The target is the His-Xaa-Ser system protein HxsD from Burkholderiales.

Target sequence: MTTTVRPLLSGNIRKGSMPEIRFDSTLYSADTIKRALYRMSDRLSADIQTGDGCFICTLHFLPGKSPESIAYDVANFRKEVLDQDLREKIRTETESVRNLILAHAFSKTGLIADEQVSAH

Starting nanobody, numbered sequentially like the target rather than by an antibody scheme: QVQLQESGGGLVQPGGSLTLSCAASGYTYDIETNGWFRQAPGKENEGVAAILTGDGRPTYADSVKGRFTISRDNAKDTVYLRMNSLKPEDTAIYYCASAPYWIFNSRLYLYWGQGTQVTVSS

Structure prediction before any mutation:
Amino acid sequence: MTTTVRPLLSGNIRKGSMPEIRFDSTLYSADTIKRALYRMSDRLSADIQTGDGCFICTLHFLPGKSPESIAYDVANFRKEVLDQDLREKIRTETESVRNLILAHAFSKTGLIADEQVSAH
Amino acid sequence: QVQLQESGGGLVQPGGSLTLSCAASGYTYDIETNGWFRQAPGKENEGVAAILTGDGRPTYADSVKGRFTISRDNAKDTVYLRMNSLKPEDTAIYYCASAPYWIFNSRLYLYWGQGTQVTVSS
Repeated sequence: MTTTVRPLLSGNIRKGSMPEIRFDSTLYSADTIKRALYRMSDRLSADIQTGDGCFICTLHFLPGKSPESIAYDVANFRKEVLDQDLREKIRTETESVRNLILAHAFSKTGLIADEQVSAH
Repeated sequence: QVQLQESGGGLVQPGGSLTLSCAASGYTYDIETNGWFRQAPGKENEGVAAILTGDGRPTYADSVKGRFTISRDNAKDTVYLRMNSLKPEDTAIYYCASAPYWIFNSRLYLYWGQGTQVTVSS
């Protein structure tokens, strides 16, 4: 396998110089992506931009990592985003049920939830 | 786990045309970028064109823009480089490459073919 230094694709050369991964911003939250980046912070970091209905993550790695090691880390980052998305949805659904239970309990005791104890 | 095989190279006169093919096999469903690179004698590897598998968006080097067209047949896992108006400066070994992310920097492509020679000479 021959790896050769530095071909430059013309046009917007800065785009595509480091790996980019996109996440649909209607399916994922920025917080989900940030939580996944935190969990991966020993292996990579990212700049996050928005565009085209996506969060665009430009990934940065330690110098000298092989393409195979980078691909492995990218695959794990995708998995971590999915994991954090699931965790957030479960947390949100659990909090919503809890808040409904609390609101119901408060209405039966005559308490008025004027402070909107429903946290979300 | 992805193997790439180029074909379609050869000798052609200036102004002529060639179409290169890159057939992929193995676990290709993670691939997000396919690229063509070339290396002429005594020169460094140069990016030629890249295509994103999802939306088919191409990117071209300035030196080939308007003359070369990259395309992909998803059913065949095959990437094409149609080269028109060939010049002697296009003489090189052409390599196809792929990666499981959006990338155009050759150092970060994961899978590489063995190359196919294109010679443009009168």

All structures and binding effects here are computed estimates, which only experiments could confirm.

## Variant 1

With Tyr101Phe + Trp102Asp + Phe104Ser, the modelled interface deteriorated sharply, and no reliable pose remained. In the starting nanobody's CDR3, Tyr101 had rested on the target's Pro19, Ile70, Ala71 and Val74. Trp102 had lain against target Glu20 and Arg22, and Phe104 against Leu9, Lys15 and Gly16. Losing two rings and placing an acid beside Glu20 were plausible causes, although no single replacement could be blamed.

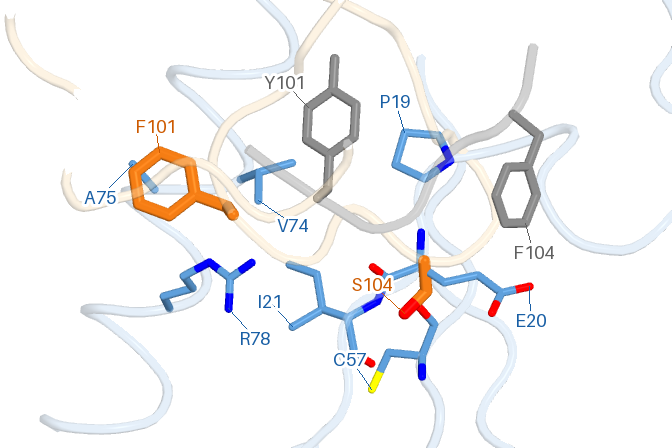
Tyr101Phe and Phe104Ser laid onto the earlier pose near target Pro19, Glu20, Ile21 and Val74, with old side chains gray, new ones orange and target residues blue. These views use one predicted model apiece and draw its polar contacts as dashes; the text goes by what most predictions agree on, which may be fewer bonds.

## Variant 2

Glu32Leu, in CDR1, was far inferior to the starting design by the score. The binder's Glu32 had formed a salt bridge with Arg78 on a target helix. Leucine could not pair with that charge, and the complex could no longer be modelled with confidence, suggesting that the bridge helped anchor it.

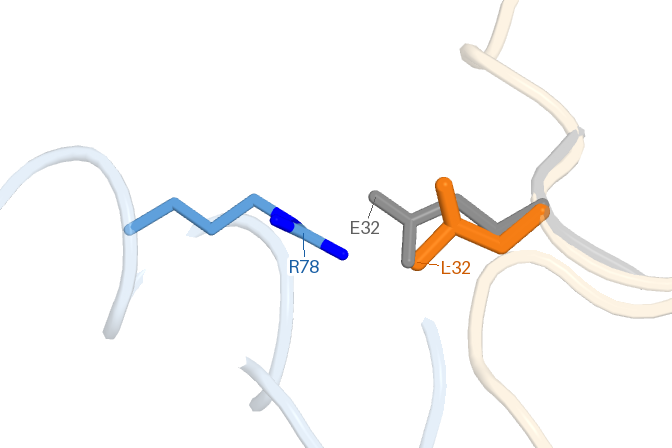
Glu32Leu laid onto the earlier pose, with target Arg78.

## Variant 3

Predicted affinity was much lower with Trp102Gly, which gave no dependable pose. The binder's Trp102 had made a backbone-to-backbone hydrogen bond with Glu20 on a target strand while packing against Glu20 and Arg22. Glycine could in principle make the same bond, so the loss probably came from removing the indole and loosening the loop.

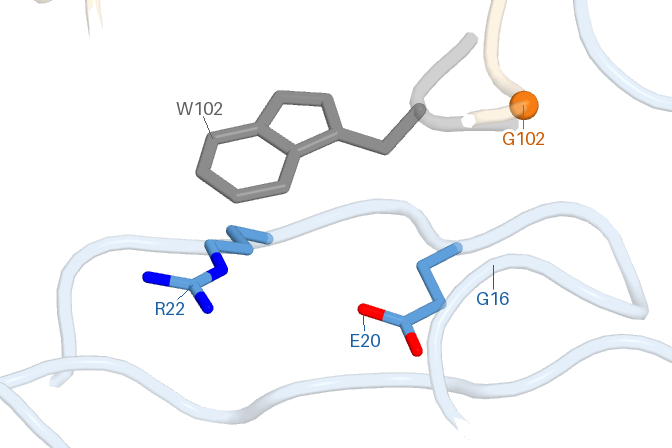
Trp102Gly laid onto the earlier pose, with target Gly16, Glu20 and Arg22.

## Variant 4

Phe104Asp + Arg107Tyr scored far below the starting design and left the binding mode uncertain. The binder's Phe104 had covered target Leu9, Lys15 and Gly16 and bonded to the Gly16 backbone, whereas Arg107 had only grazed target Arg6 and Pro67. Exchanging a packed ring for a small acid seemed the likelier problem, but the replacements were not separated.

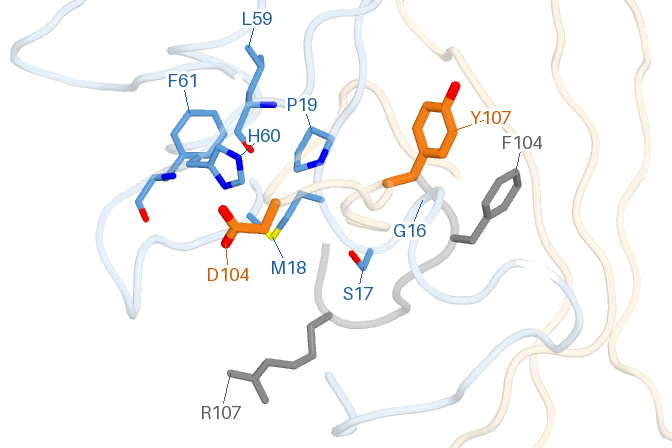
Phe104Asp and Arg107Tyr laid onto the earlier pose, with target Gly16 to Pro19 and Leu59 to Phe61.

## Variant 5

The modelled interface improved with Leu52Gly + Pro100Val + Ile103Thr, making this the best design so far. Binder position 52, in CDR2, had no persistent target contact before or after. Val100 kept proline's packing on target Ala71 and its backbone hydrogen bond to Arg78. Thr103 gave up isoleucine's packing on target Ser17, Met18 and Pro19 but hydrogen-bonded to the Gly16 backbone.

The pose shifted, bringing the binder's Trp102 onto target Gly16 and taking Tyr101 off Ala71. The new bond or the repositioning may have helped, but the gain belonged to the three replacements together.

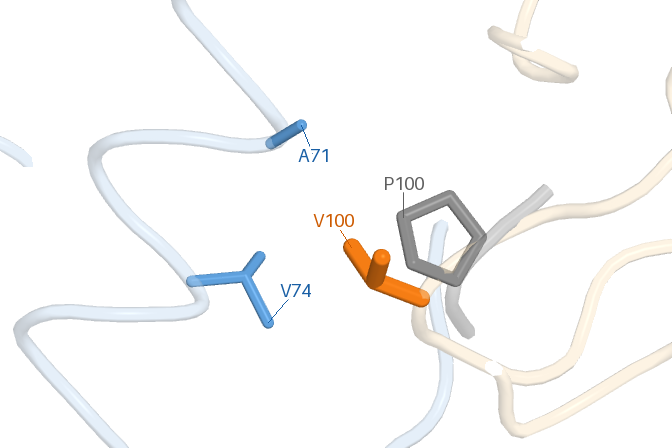
Pro100Val, with target Ala71 and Val74.

## Variant 6

Tyr101Glu + Asn105Tyr was much inferior by the score to variant 5, with no credible pose. The binder's Tyr101 had sat on target Pro19, Ile70 and Val74, a nonpolar patch ill suited to a carboxylate. Asn105 had fitted against target Ser17 and hydrogen-bonded to the backbones of Gly16 and Ser17, where a bulky ring might not fit. Either replacement could have been responsible.

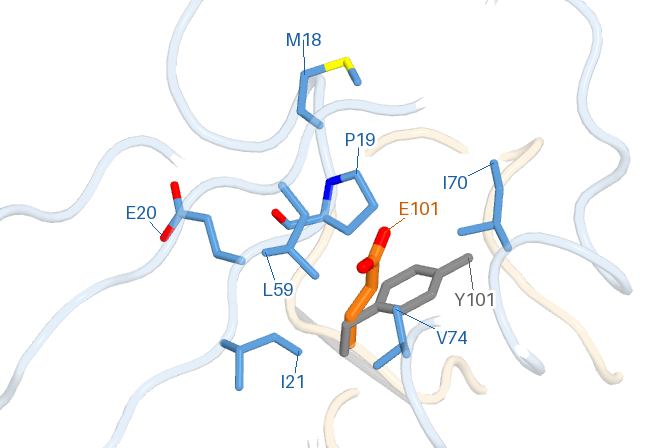
Tyr101Glu laid onto the earlier pose, with target Met18 to Ile21, Ile70 and Val74.

## Variant 7

Trp102Leu + Asn105Asp made predicted affinity far lower than for variant 5, and the binder had no well-defined placement. Leucine offered less surface than the tryptophan that had covered target Gly16 and Glu20. Aspartate kept the shape of the binder's Asn105 but lacked its amide hydrogen-bond donor, which may have mattered beside the target's Ser17 backbone.

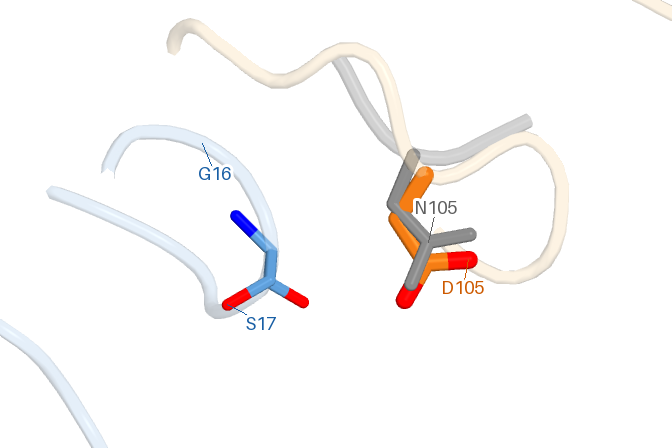
Asn105Asp laid onto the earlier pose, with target Gly16 and Ser17.

## Variant 8

Leu110Trp caused the modelled interface to deteriorate greatly relative to variant 5. The binder's Leu110 had packed against Pro67 and Glu68 at the start of a target helix. No trustworthy pose emerged with tryptophan, perhaps because its large, rigid ring could not be accommodated there.

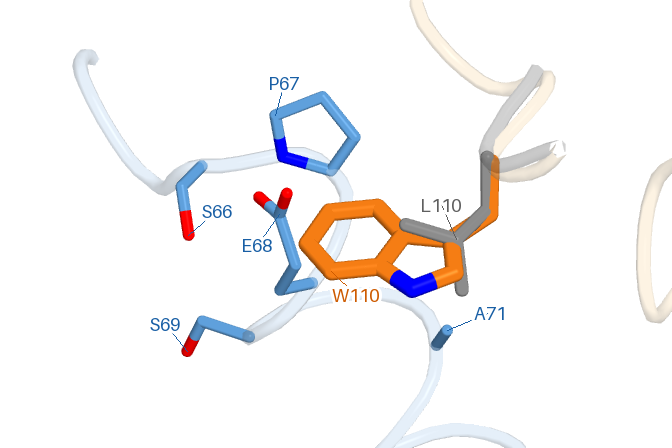
Leu110Trp laid onto the earlier pose, with target Ser66 to Ser69 and Ala71.

## Variant 9

By the score, Tyr101Val + Asn105Tyr + Leu110Lys was far inferior to variant 5, and its pose was unreliable. Valine was probably too short to span target Pro19, Ile70 and Val74 as tyrosine had. The variant also lost the asparagine fitted against target Ser17 and put a charge where leucine had met Pro67 and Glu68. Any attraction between the binder's Lys110 and target Glu68 did not rescue the combination.

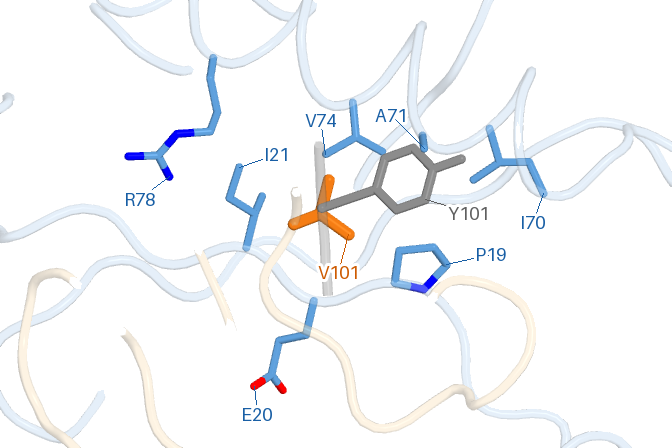
Tyr101Val, with target Pro19 to Ile21, Ile70, Ala71, Val74 and Arg78.

## Variant 10

Gly54Ser, in CDR2, left predicted affinity essentially unchanged, so variant 5 was retained. Neither residue held a lasting contact with the target, yet the pose moved. The binder's Tyr29 gained packing on target Ala71, Tyr72 and Ala75, while Thr103 and Asn105 lost their hydrogen bonds to target Gly16, and Leu110 left Glu68. These gains and losses may have cancelled.

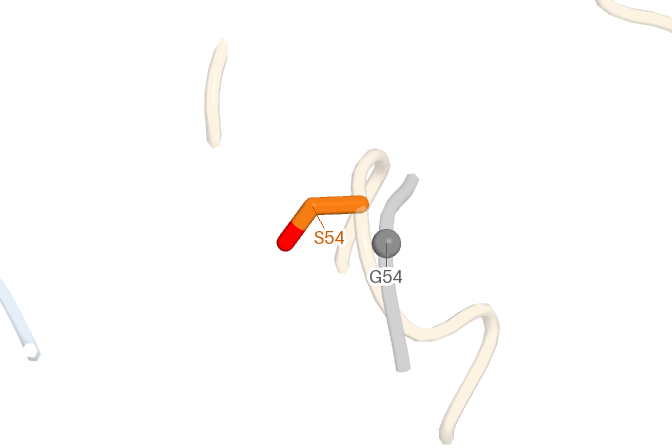
Gly54Ser, with no target residue close enough to be drawn.

## Variant 11

Val100Pro + Thr103Val was superior to variant 5 by the score and became the best design so far. The restored proline kept the contacts with target Ala71 and Arg78. Val103 traded threonine's hydrogen bond to target Gly16 for packing on Pro19, and the binder's Tyr101 regained target Ala71. A nonpolar side chain on the Pro19 ring and a stiffer CDR3 could both have contributed.

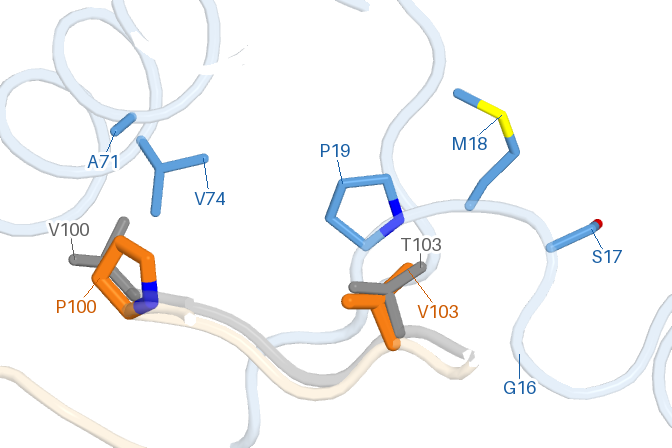
Val100Pro and Thr103Val, with target Gly16 to Pro19, Ala71 and Val74.

## Variant 12

Predicted affinity was lower with Arg107Ile than for variant 11. The binder's Arg107 had by then come to rest on target Thr2, whereas isoleucine only brushed Pro67. Arginine's length and polar tip appeared to suit this edge of the interface better than a short, branched hydrocarbon.

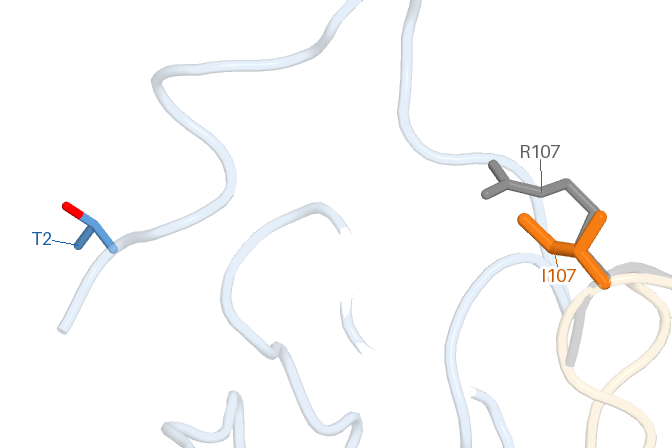
Arg107Ile, with target Thr2.

## Variant 13

Tyr101Glu, this time alone, made the modelled interface deteriorate severely from variant 11, leaving no convincing pose. The binder's tyrosine had bridged target Pro19 and the helix residues Ile70, Ala71 and Val74. This replacement was therefore enough to disrupt the model, presumably by removing the ring and bringing a charge onto a hydrophobic surface.

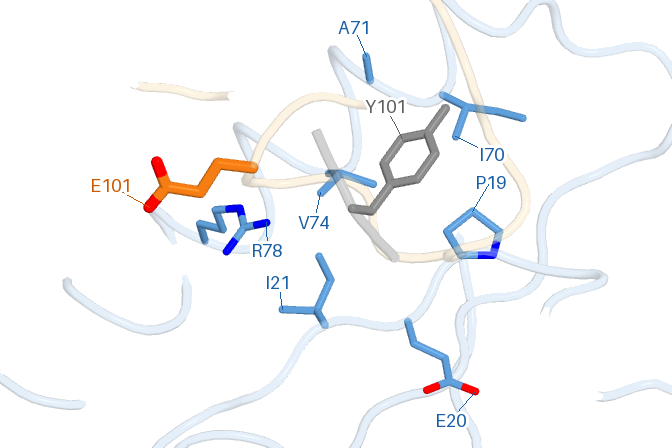
Tyr101Glu laid onto the earlier pose, with target Pro19 to Ile21, Ile70, Ala71, Val74 and Arg78.

## Variant 14

With Tyr101Asn + Val103Ser + Leu108Met, predicted affinity was far lower than for variant 11, and the pose could not be established. All three original binder residues had packed on target Pro19, with Leu108 also touching Met18. Two became small and polar, which probably stripped away much of that nonpolar cover. Methionine's own effect could not be judged.

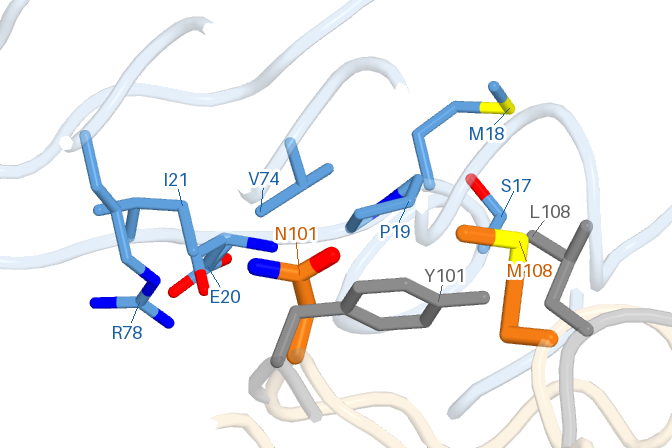
Tyr101Asn and Leu108Met laid onto the earlier pose, with target Ser17 to Ile21, Val74 and Arg78.

## Variant 15

With Leu108Tyr, the modelled interface improved over variant 11, and this became the best design so far. Tyrosine kept leucine's packing on target Met18 and Pro19 and also reached Ile70. The pose adjusted, and the binder's Arg107 gained a hydrogen bond to the backbone of target Lys65. The longer aromatic side chain seemed to fill more of the space between the target's loop and helix.

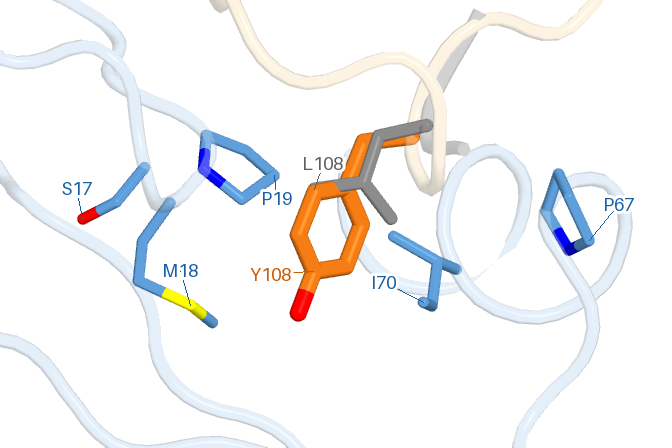
Leu108Tyr, with target Ser17 to Pro19, Pro67 and Ile70.

## Variant 16

Ala99Val + Val103Thr + Ser106Pro was inferior by the score to variant 15. Binder position 99 stayed without a regular target contact, and Pro106 gained only a glancing one with target Ser10. In a shifted pose, Thr103 lost valine's packing on target Pro19 and merely skimmed Ser17, without the Gly16 bond it had made in variant 5. Lost packing may have been the cost, although the other replacements could have reshaped the loop.

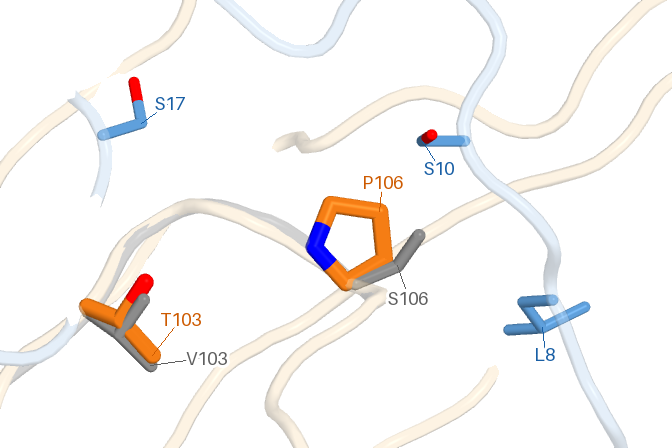
Val103Thr and Ser106Pro, with the old binder laid onto the new pose, near target Leu8, Ser10 and Ser17.

## Variant 17

Tyr108Phe scored about level with variant 15, which was kept. Phenylalanine packed on the same target residues, Met18, Pro19 and Ile70. This suggested that the ring provided the benefit at binder position 108 and that the hydroxyl added little.

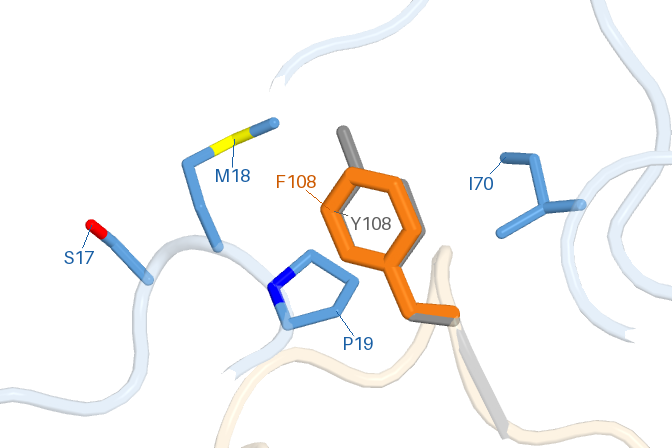
Tyr108Phe, with target Ser17 to Pro19 and Ile70.

## The final design and the target's preferences

Variant 15 was the best overall, with much higher predicted affinity than the starting nanobody and a confidently modelled interface. It differed from the start by Leu52Gly + Ile103Val + Leu108Tyr.

Final sequence: QVQLQESGGGLVQPGGSLTLSCAASGYTYDIETNGWFRQAPGKENEGVAAIGTGDGRPTYADSVKGRFTISRDNAKDTVYLRMNSLKPEDTAIYYCASAPYWVFNSRYYLYWGQGTQVTVSS

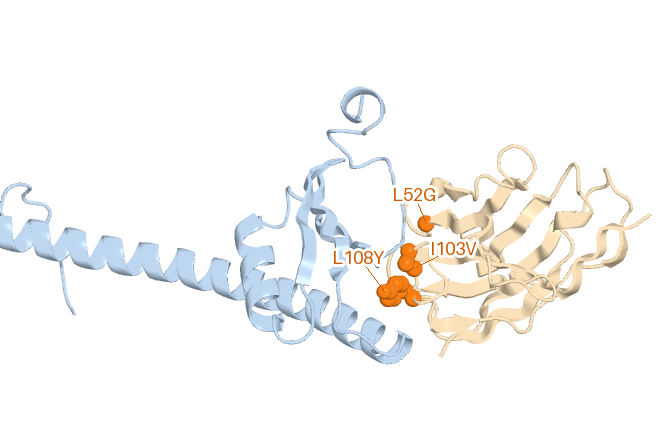
The whole final complex, with the target pale blue, the binder pale orange and the side chains that differ from the start as orange spheres.

The predictions favored a CDR3 that covered the target's nonpolar patch of Met18, Pro19, Ile70, Ala71 and Val74. The preferred binder residues were tyrosine at 101, an aromatic ring at 108 and valine at 103, although threonine there had appeared in one improved combination. Leucine at 110 suited target Pro67 and Glu68.

Along the target's loop and strand, the models favored keeping the binder's Trp102, Phe104 and Asn105, which hydrogen-bonded to the backbones of Glu20, Gly16 and Ser17, respectively. The evidence for 104 and 105 came only from combined replacements. Trp102 also packed on target Arg14 and Glu20 in the final model.

Around this core, the predictions favored an acid at binder position 32 for target Arg78, which also bonded to the backbone of Pro100, and arginine at 107, within reach of the target's Lys65 backbone. In CDR2, Asp55 paired with target Arg14 and Arg57 with target Asp52, though Arg57 also lay near the like charges of Arg14 and Arg22. Neither CDR2 residue was varied.

The clearest things to avoid, according to the predictions, were an acid at binder position 101, loss of the side chain at 102, loss of the charge at 32, tryptophan's bulk at 110 and a short hydrophobic residue at 107.